Biochemist: How does an antibody grip a surface where charged side chains, exposed loop backbone and greasy helix residues lie side by side? That is the problem posed by this thioredoxin from Candidatus Poseidoniales.

The target sequence: MHLRAMTHVDEALGQGGRITLLVIGRPGCDDCTRWHHELEQWEGSPLLDIVTLNIRSDLGSSFKEANTWASHIDMVPFNVLYVNGEACAHWNGGQLTGLTDRLAQTGGSPSS

The starting antibody Fv, numbered sequentially along each chain: VH: QVQLKESGPGLVAPSQSLSITCTVSGFSLTSYDVNWVRQPPGKGLEWLGMILFGGSTVYNSALKSRLSISKDNSKSQVFLKMNSLHTDDTARYYCARAKGKGFAYWGQGTTLTVSS VL: DIQMTQSPASLSASVGETVTITCRASGNLIGYLAWYQQKQGKSPQLLVYYADKLADGVPSRFSGSGSGTQYSLKINSLQPEDFGSYYCQHFSYNSITFGGGTKLEIK

Structural biologist: All structures and outcomes here are computed, with each substitution's effect inferred from a modelled interface rather than measured. Each variant is built on, and compared with, the incumbent, the best design so far.

Biochemist: How would you categorise alanine in place of light-chain Phe91?

Structural biologist: Predicted to be affinity-reducing. In CDR-L3, the phenyl ring rests against target Pro46, and the variant has no reliable pose. A methyl group probably cannot cover the proline as a ring does.

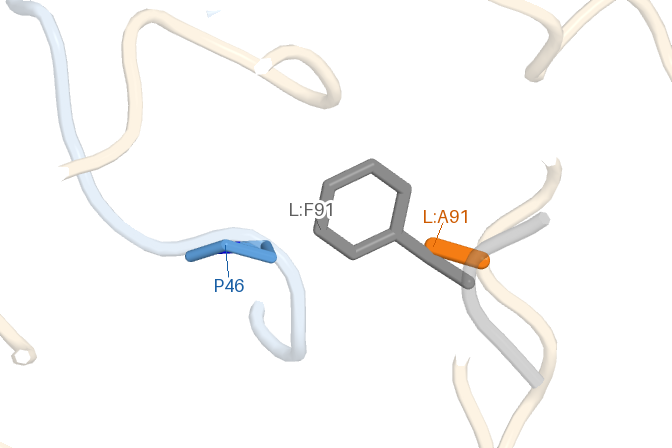
Alanine in place of light-chain Phe91 near target Pro46, with the old side chain gray, the new one orange and the target blue. Only one of the repeated predictions is pictured each time, with dashes for its possible hydrogen bonds; the description keeps to bonds found in a majority of the models.

Biochemist: Would you keep or drop leucine in place of heavy-chain Phe53?

Structural biologist: Keep it; predicted binding improves, making this the incumbent. In CDR-H2, phenylalanine lies against target Thr100, Leu103 and Ala104. Leucine retains the latter two, perhaps fitting the helix more comfortably. Elsewhere, light-chain Phe91 gains a backbone hydrogen bond to target Arg18, though heavy-chain Lys101 also nears that like charge.

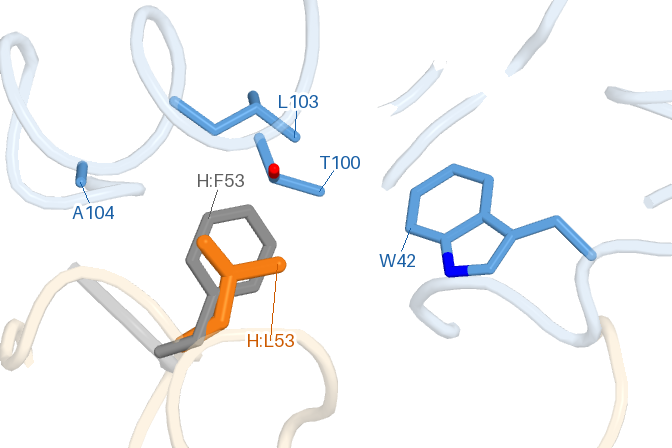
Leucine in place of heavy-chain Phe53, with target Thr100, Leu103 and Ala104.

Biochemist: What happens with serine in place of heavy-chain Gly54?

Structural biologist: Predicted binding deteriorates sharply. Glycine only grazes target Leu103, Ala104, Gly107 and Gly108, and the variant cannot be placed confidently. This turn may need glycine's small size or backbone freedom.

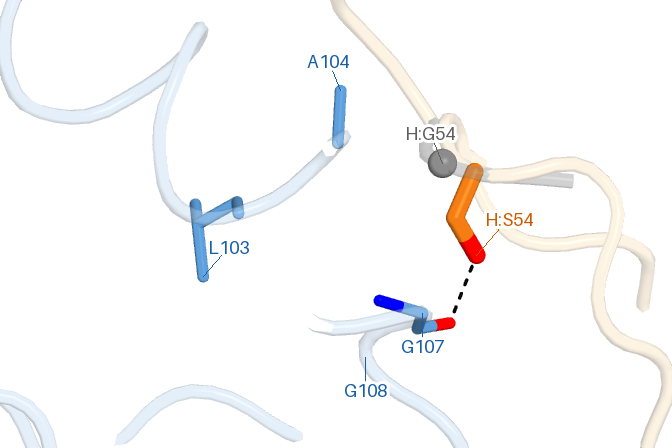
Serine in place of heavy-chain Gly54, with target Leu103, Ala104, Gly107 and Gly108.

Biochemist: Would phenylalanine in place of heavy-chain Lys99, alanine in place of heavy-chain Gly100 and lysine in place of light-chain Tyr32 raise or lower binding?

Structural biologist: Lower it greatly, the prediction says. In CDR-H3, Lys99 forms a salt bridge with target Glu43, and Gly100 hydrogen-bonds to it backbone to backbone. Light-chain Tyr32 lies against target Arg18 and hydrogen-bonds to Asp49. Phenylalanine cannot pair with a charge, but with three changes and no dependable pose, the blame stays unassigned.

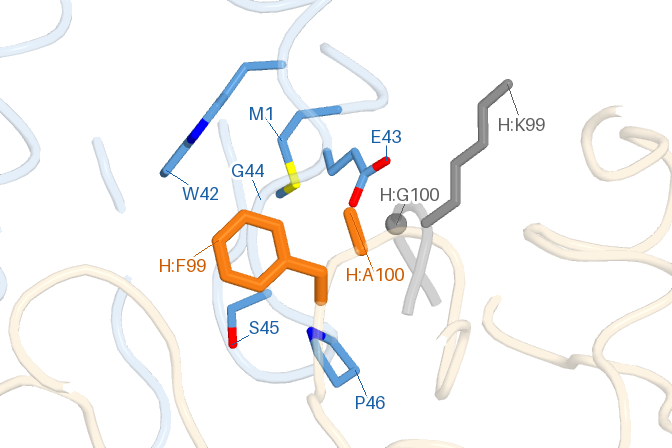
Phenylalanine and alanine in place of heavy-chain Lys99 and Gly100, around target Glu43.

Biochemist: With proline in place of heavy-chain Gly100 and tyrosine in place of light-chain Lys53, does the antibody hold on as well?

Structural biologist: No, it is predicted to hold far less well, and its pose is uncertain. Lys53 has no stable target contact, whereas Gly100 bonds to target Glu43's backbone. Proline lacks an amide hydrogen and stiffens the loop, so it is the likelier cause, though not isolated.

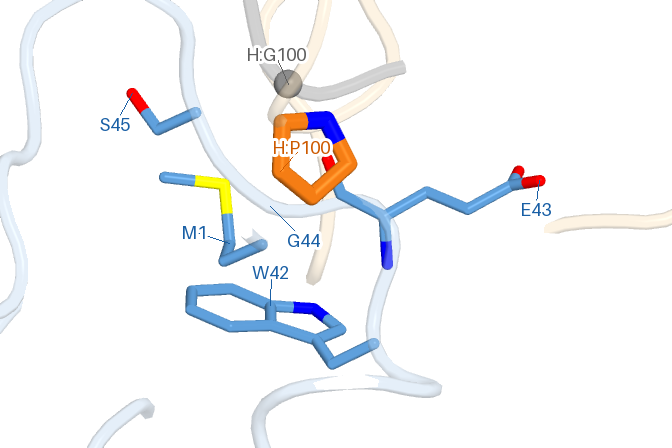
Proline in place of heavy-chain Gly100, laid onto the incumbent's pose near target Glu43.

Biochemist: How does isoleucine in place of heavy-chain Asp33 affect recognition?

Structural biologist: Modelled recognition suffers badly, with no convincing pose. This CDR-H1 aspartate hydrogen-bonds to target Ser45 and nestles against Pro46. Isoleucine's side chain cannot make that bond, which probably explains the loss.

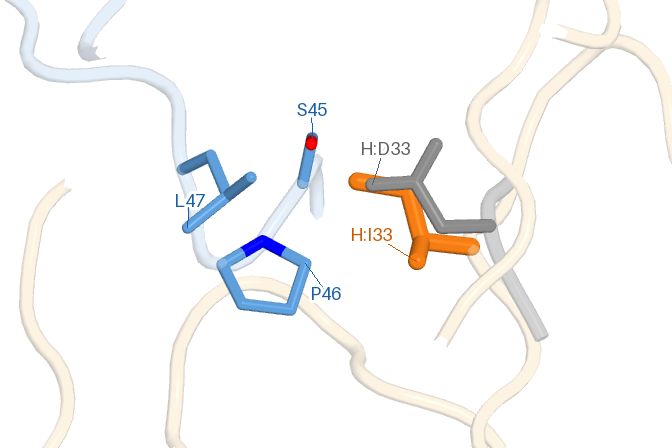
Isoleucine in place of heavy-chain Asp33, laid onto the incumbent's pose near target Ser45 and Pro46.

Biochemist: How would you class isoleucine in place of heavy-chain Tyr32, with histidine in place of light-chain Tyr93?

Structural biologist: Affinity-reducing, by prediction. Tyr32 covers target Trp42, Glu43 and Gly44, while Tyr93 covers Gln15, Gly16 and Arg18. Broad rings plausibly suit these glycine-bearing loops, but the variant's placement is unreliable and either substitution could be responsible.

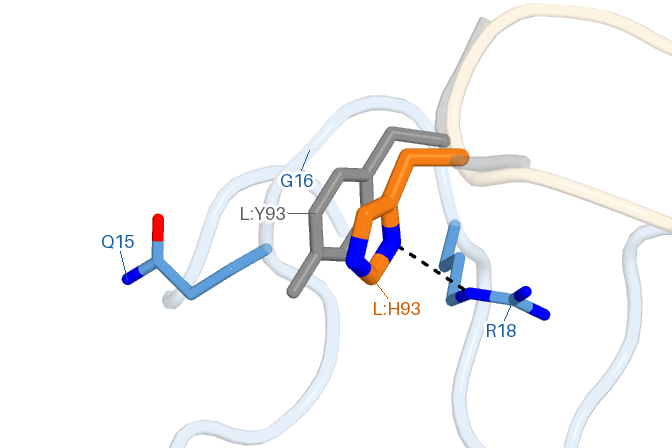
Histidine in place of light-chain Tyr93, with target Gln15, Gly16 and Arg18.

Biochemist: Keep or drop valine in place of heavy-chain Ser31, with glutamate in place of heavy-chain Asp33?

Structural biologist: Keep them; predicted binding improves greatly, and this becomes the incumbent. Serine only brushes target Trp42, whereas valine settles against it, plausibly burying nonpolar surface. Glutamate preserves the hydrogen bond to target Ser45 but gives up Pro46. Heavy-chain Tyr32 gains a bond to target Glu43's backbone and heavy-chain Leu53 reaches Thr100, while heavy-chain Ser56 loses a backbone bond to Gly107. The credit belongs to the pair.

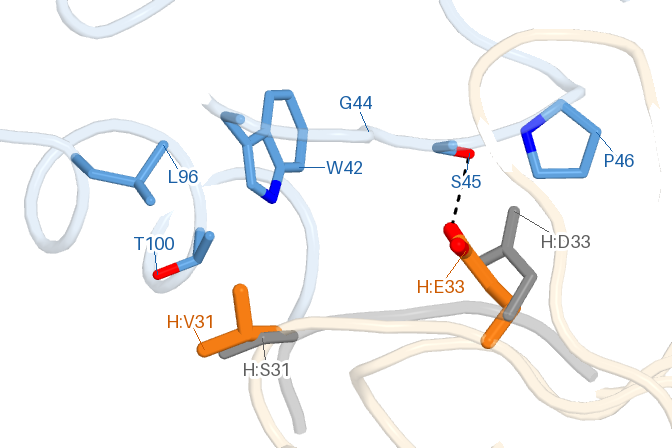
Valine and glutamate in place of heavy-chain Ser31 and Asp33, with target Trp42, Ser45 and Pro46.

Biochemist: What happens with tyrosine in place of heavy-chain Val58 and threonine in place of light-chain Tyr93?

Structural biologist: Binding probably deteriorates, according to the model. Tyr58 reaches target Leu47, where valine has no lasting contact. Thr93 keeps its predecessor's contacts with target Gly16 and Gly17 and adds a hydrogen bond to Gly16's backbone. These gains don't explain the decline.

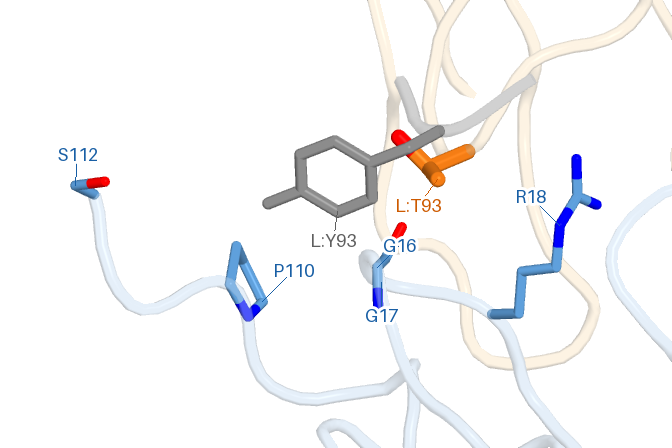
Threonine in place of light-chain Tyr93, with target Gly16, Gly17 and Arg18.

Biochemist: Would tyrosine in place of heavy-chain Val58, with threonine in place of light-chain Ser95, raise or lower binding?

Structural biologist: It is expected to lower it considerably. Tyr58 again meets target Leu47, and neither residue at 95 engages the target. The shared tyrosine is suspect, although never tried alone.

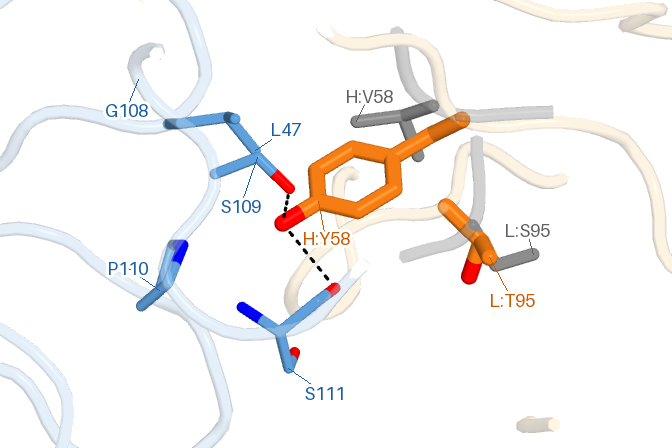
Tyrosine in place of heavy-chain Val58 and threonine in place of light-chain Ser95, with target Leu47 and Gly108 to Ser111.

Biochemist: Does it hold on as well with isoleucine in place of heavy-chain Lys101, leucine in place of light-chain Lys53 and tyrosine in place of light-chain Ser92?

Structural biologist: Yes, even better in the prediction, so all three enter the incumbent. Lys101 makes a salt bridge with target Asp49 and hydrogen bonds to the backbone of Pro46 and Leu48; isoleucine merely skims Arg18 and Pro46. Neither light-chain position holds the target before or after. Removing a positive charge near Arg18 might help, but the contacts don't account for the gain.

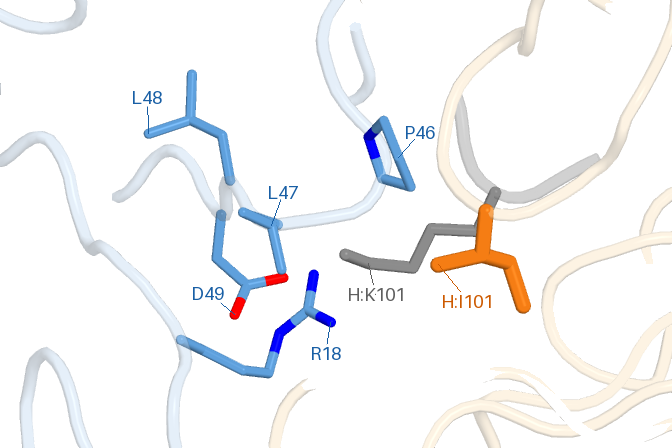
Isoleucine in place of heavy-chain Lys101, with target Arg18, Pro46, Leu48 and Asp49.

Biochemist: How is recognition affected by serine in place of heavy-chain Gly54, together with tyrosine in place of heavy-chain Val58?

Structural biologist: Predicted recognition suffers heavily. Where glycine grazes target Ala104, serine presses against it and hydrogen-bonds to Gly107's backbone. Tyr58 faintly touches target Leu47 and Gly108. Both substitutions appear in earlier setbacks, and the extra contacts may come at the price of strain.

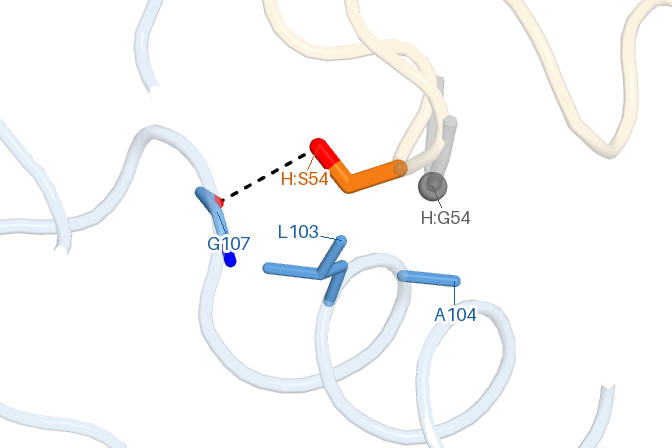
Serine in place of heavy-chain Gly54, with target Leu103, Ala104 and Gly107.

Biochemist: Which category fits alanine in place of heavy-chain Thr57, with asparagine in place of light-chain Ile30?

Structural biologist: Predicted to be affinity-enhancing, giving a new incumbent. Neither position contacts the target steadily, before or after, and heavy-chain Leu52 loses its contact with target Leu47. The contacts offer no explanation; loop shape may be involved.

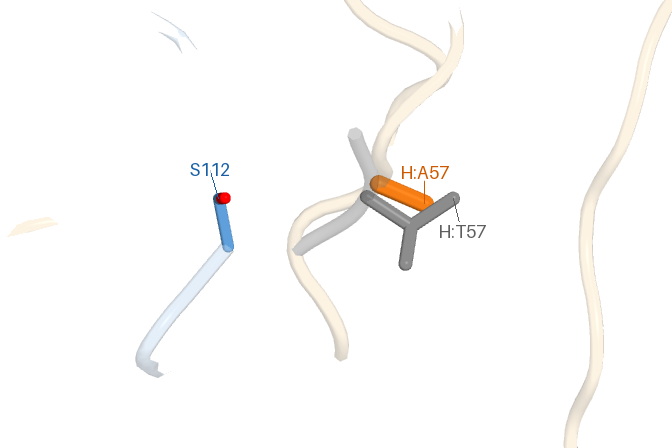
Alanine in place of heavy-chain Thr57, with target Ser112.

Biochemist: Would you keep leucine in place of heavy-chain Gly54?

Structural biologist: Drop it; computed binding suffers severely. Leucine turns glycine's light touch on target Ala104 into packing, but neighbouring heavy-chain Leu53 loses target Leu103. Polar and nonpolar replacements both fare poorly, suggesting this turn accommodates a side chain badly.

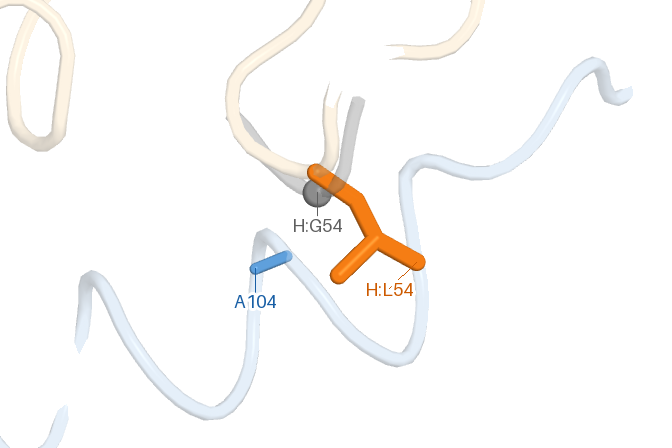
Leucine in place of heavy-chain Gly54, beside target Ala104.

Biochemist: What happens with serine in place of heavy-chain Ala57 and arginine in place of light-chain Tyr92?

Structural biologist: Predicted binding stays about level, and the incumbent stands. Position 57 remains disengaged, while arginine leans on target Gly16, which tyrosine only brushes. Both positions seem peripheral.

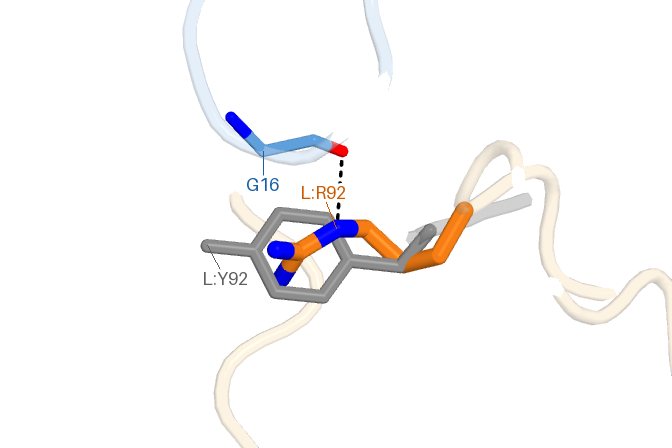
Arginine in place of light-chain Tyr92, beside target Gly16.

Biochemist: Would glycine in place of light-chain Tyr32, with leucine in place of light-chain Phe91, raise or lower binding?

Structural biologist: Lower it, going by the prediction. Glycine forfeits tyrosine's packing on target Arg18 and Asp49 and its hydrogen bond to Asp49. Leucine scarcely reaches target Arg18, Pro46 and Leu47, which phenylalanine covers. Either loss could matter.

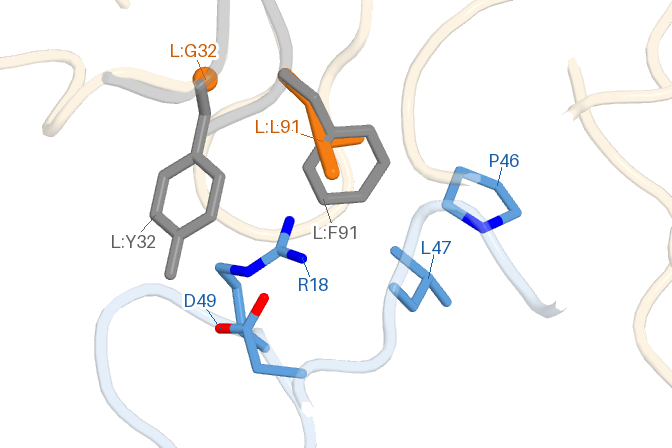
Glycine and leucine in place of light-chain Tyr32 and Phe91, with target Arg18, Pro46, Leu47 and Asp49.

Biochemist: Which design is best overall?

Structural biologist: The one carrying heavy-chain Val31, Glu33, Leu53, Ala57 and Ile101, with light-chain Asn30, Leu53 and Tyr92. It is predicted to bind far better than the start, with a confidently modelled interface.

Its sequence: VH: QVQLKESGPGLVAPSQSLSITCTVSGFSLTVYEVNWVRQPPGKGLEWLGMILLGGSAVYNSALKSRLSISKDNSKSQVFLKMNSLHTDDTARYYCARAKGIGFAYWGQGTTLTVSS VL: DIQMTQSPASLSASVGETVTITCRASGNLNGYLAWYQQKQGKSPQLLVYYADLLADGVPSRFSGSGSGTQYSLKINSLQPEDFGSYYCQHFYYNSITFGGGTKLEIK

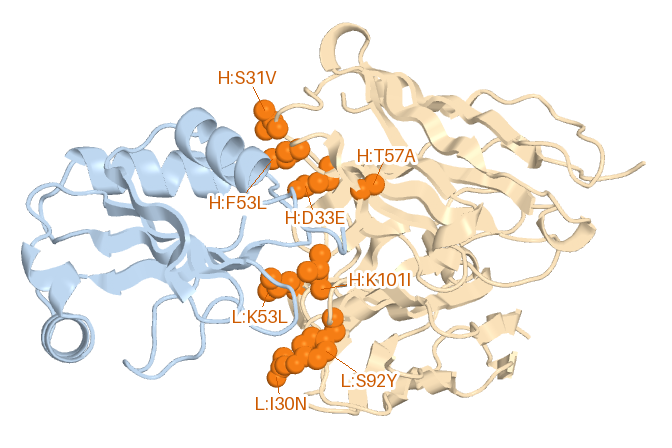
The whole final complex, with the target pale blue, the binder pale orange and side chains that differ from the start as orange spheres.

Biochemist: So what does this target want from a binder?

Structural biologist: The predictions favor a polar grip on its Trp42 to Leu47 loop, flanked by nonpolar packing. Target Glu43 takes salt bridges from heavy-chain Arg97 and Lys99, and hydrogen bonds from heavy-chain Tyr32, Gly100 and Tyr105. Target Ser45 suits a carboxylate at heavy-chain 33. Heavy-chain Val31 and Tyr32 cover target Trp42, while the helix at Leu103 and Ala104 prefers leucine to phenylalanine at heavy-chain 53.

On the light chain, they favor aromatic rings: Phe91 over target Arg18, Pro46 and Leu47, Tyr32 against Arg18 and Asp49, and Tyr93 by Gly16. Avoid shrinking those rings, adding a side chain at heavy-chain Gly54 or making heavy-chain 33 hydrophobic. With less certainty, since they are only changed in combinations, leave heavy-chain Lys99 and Gly100 alone and avoid tyrosine at heavy-chain 58.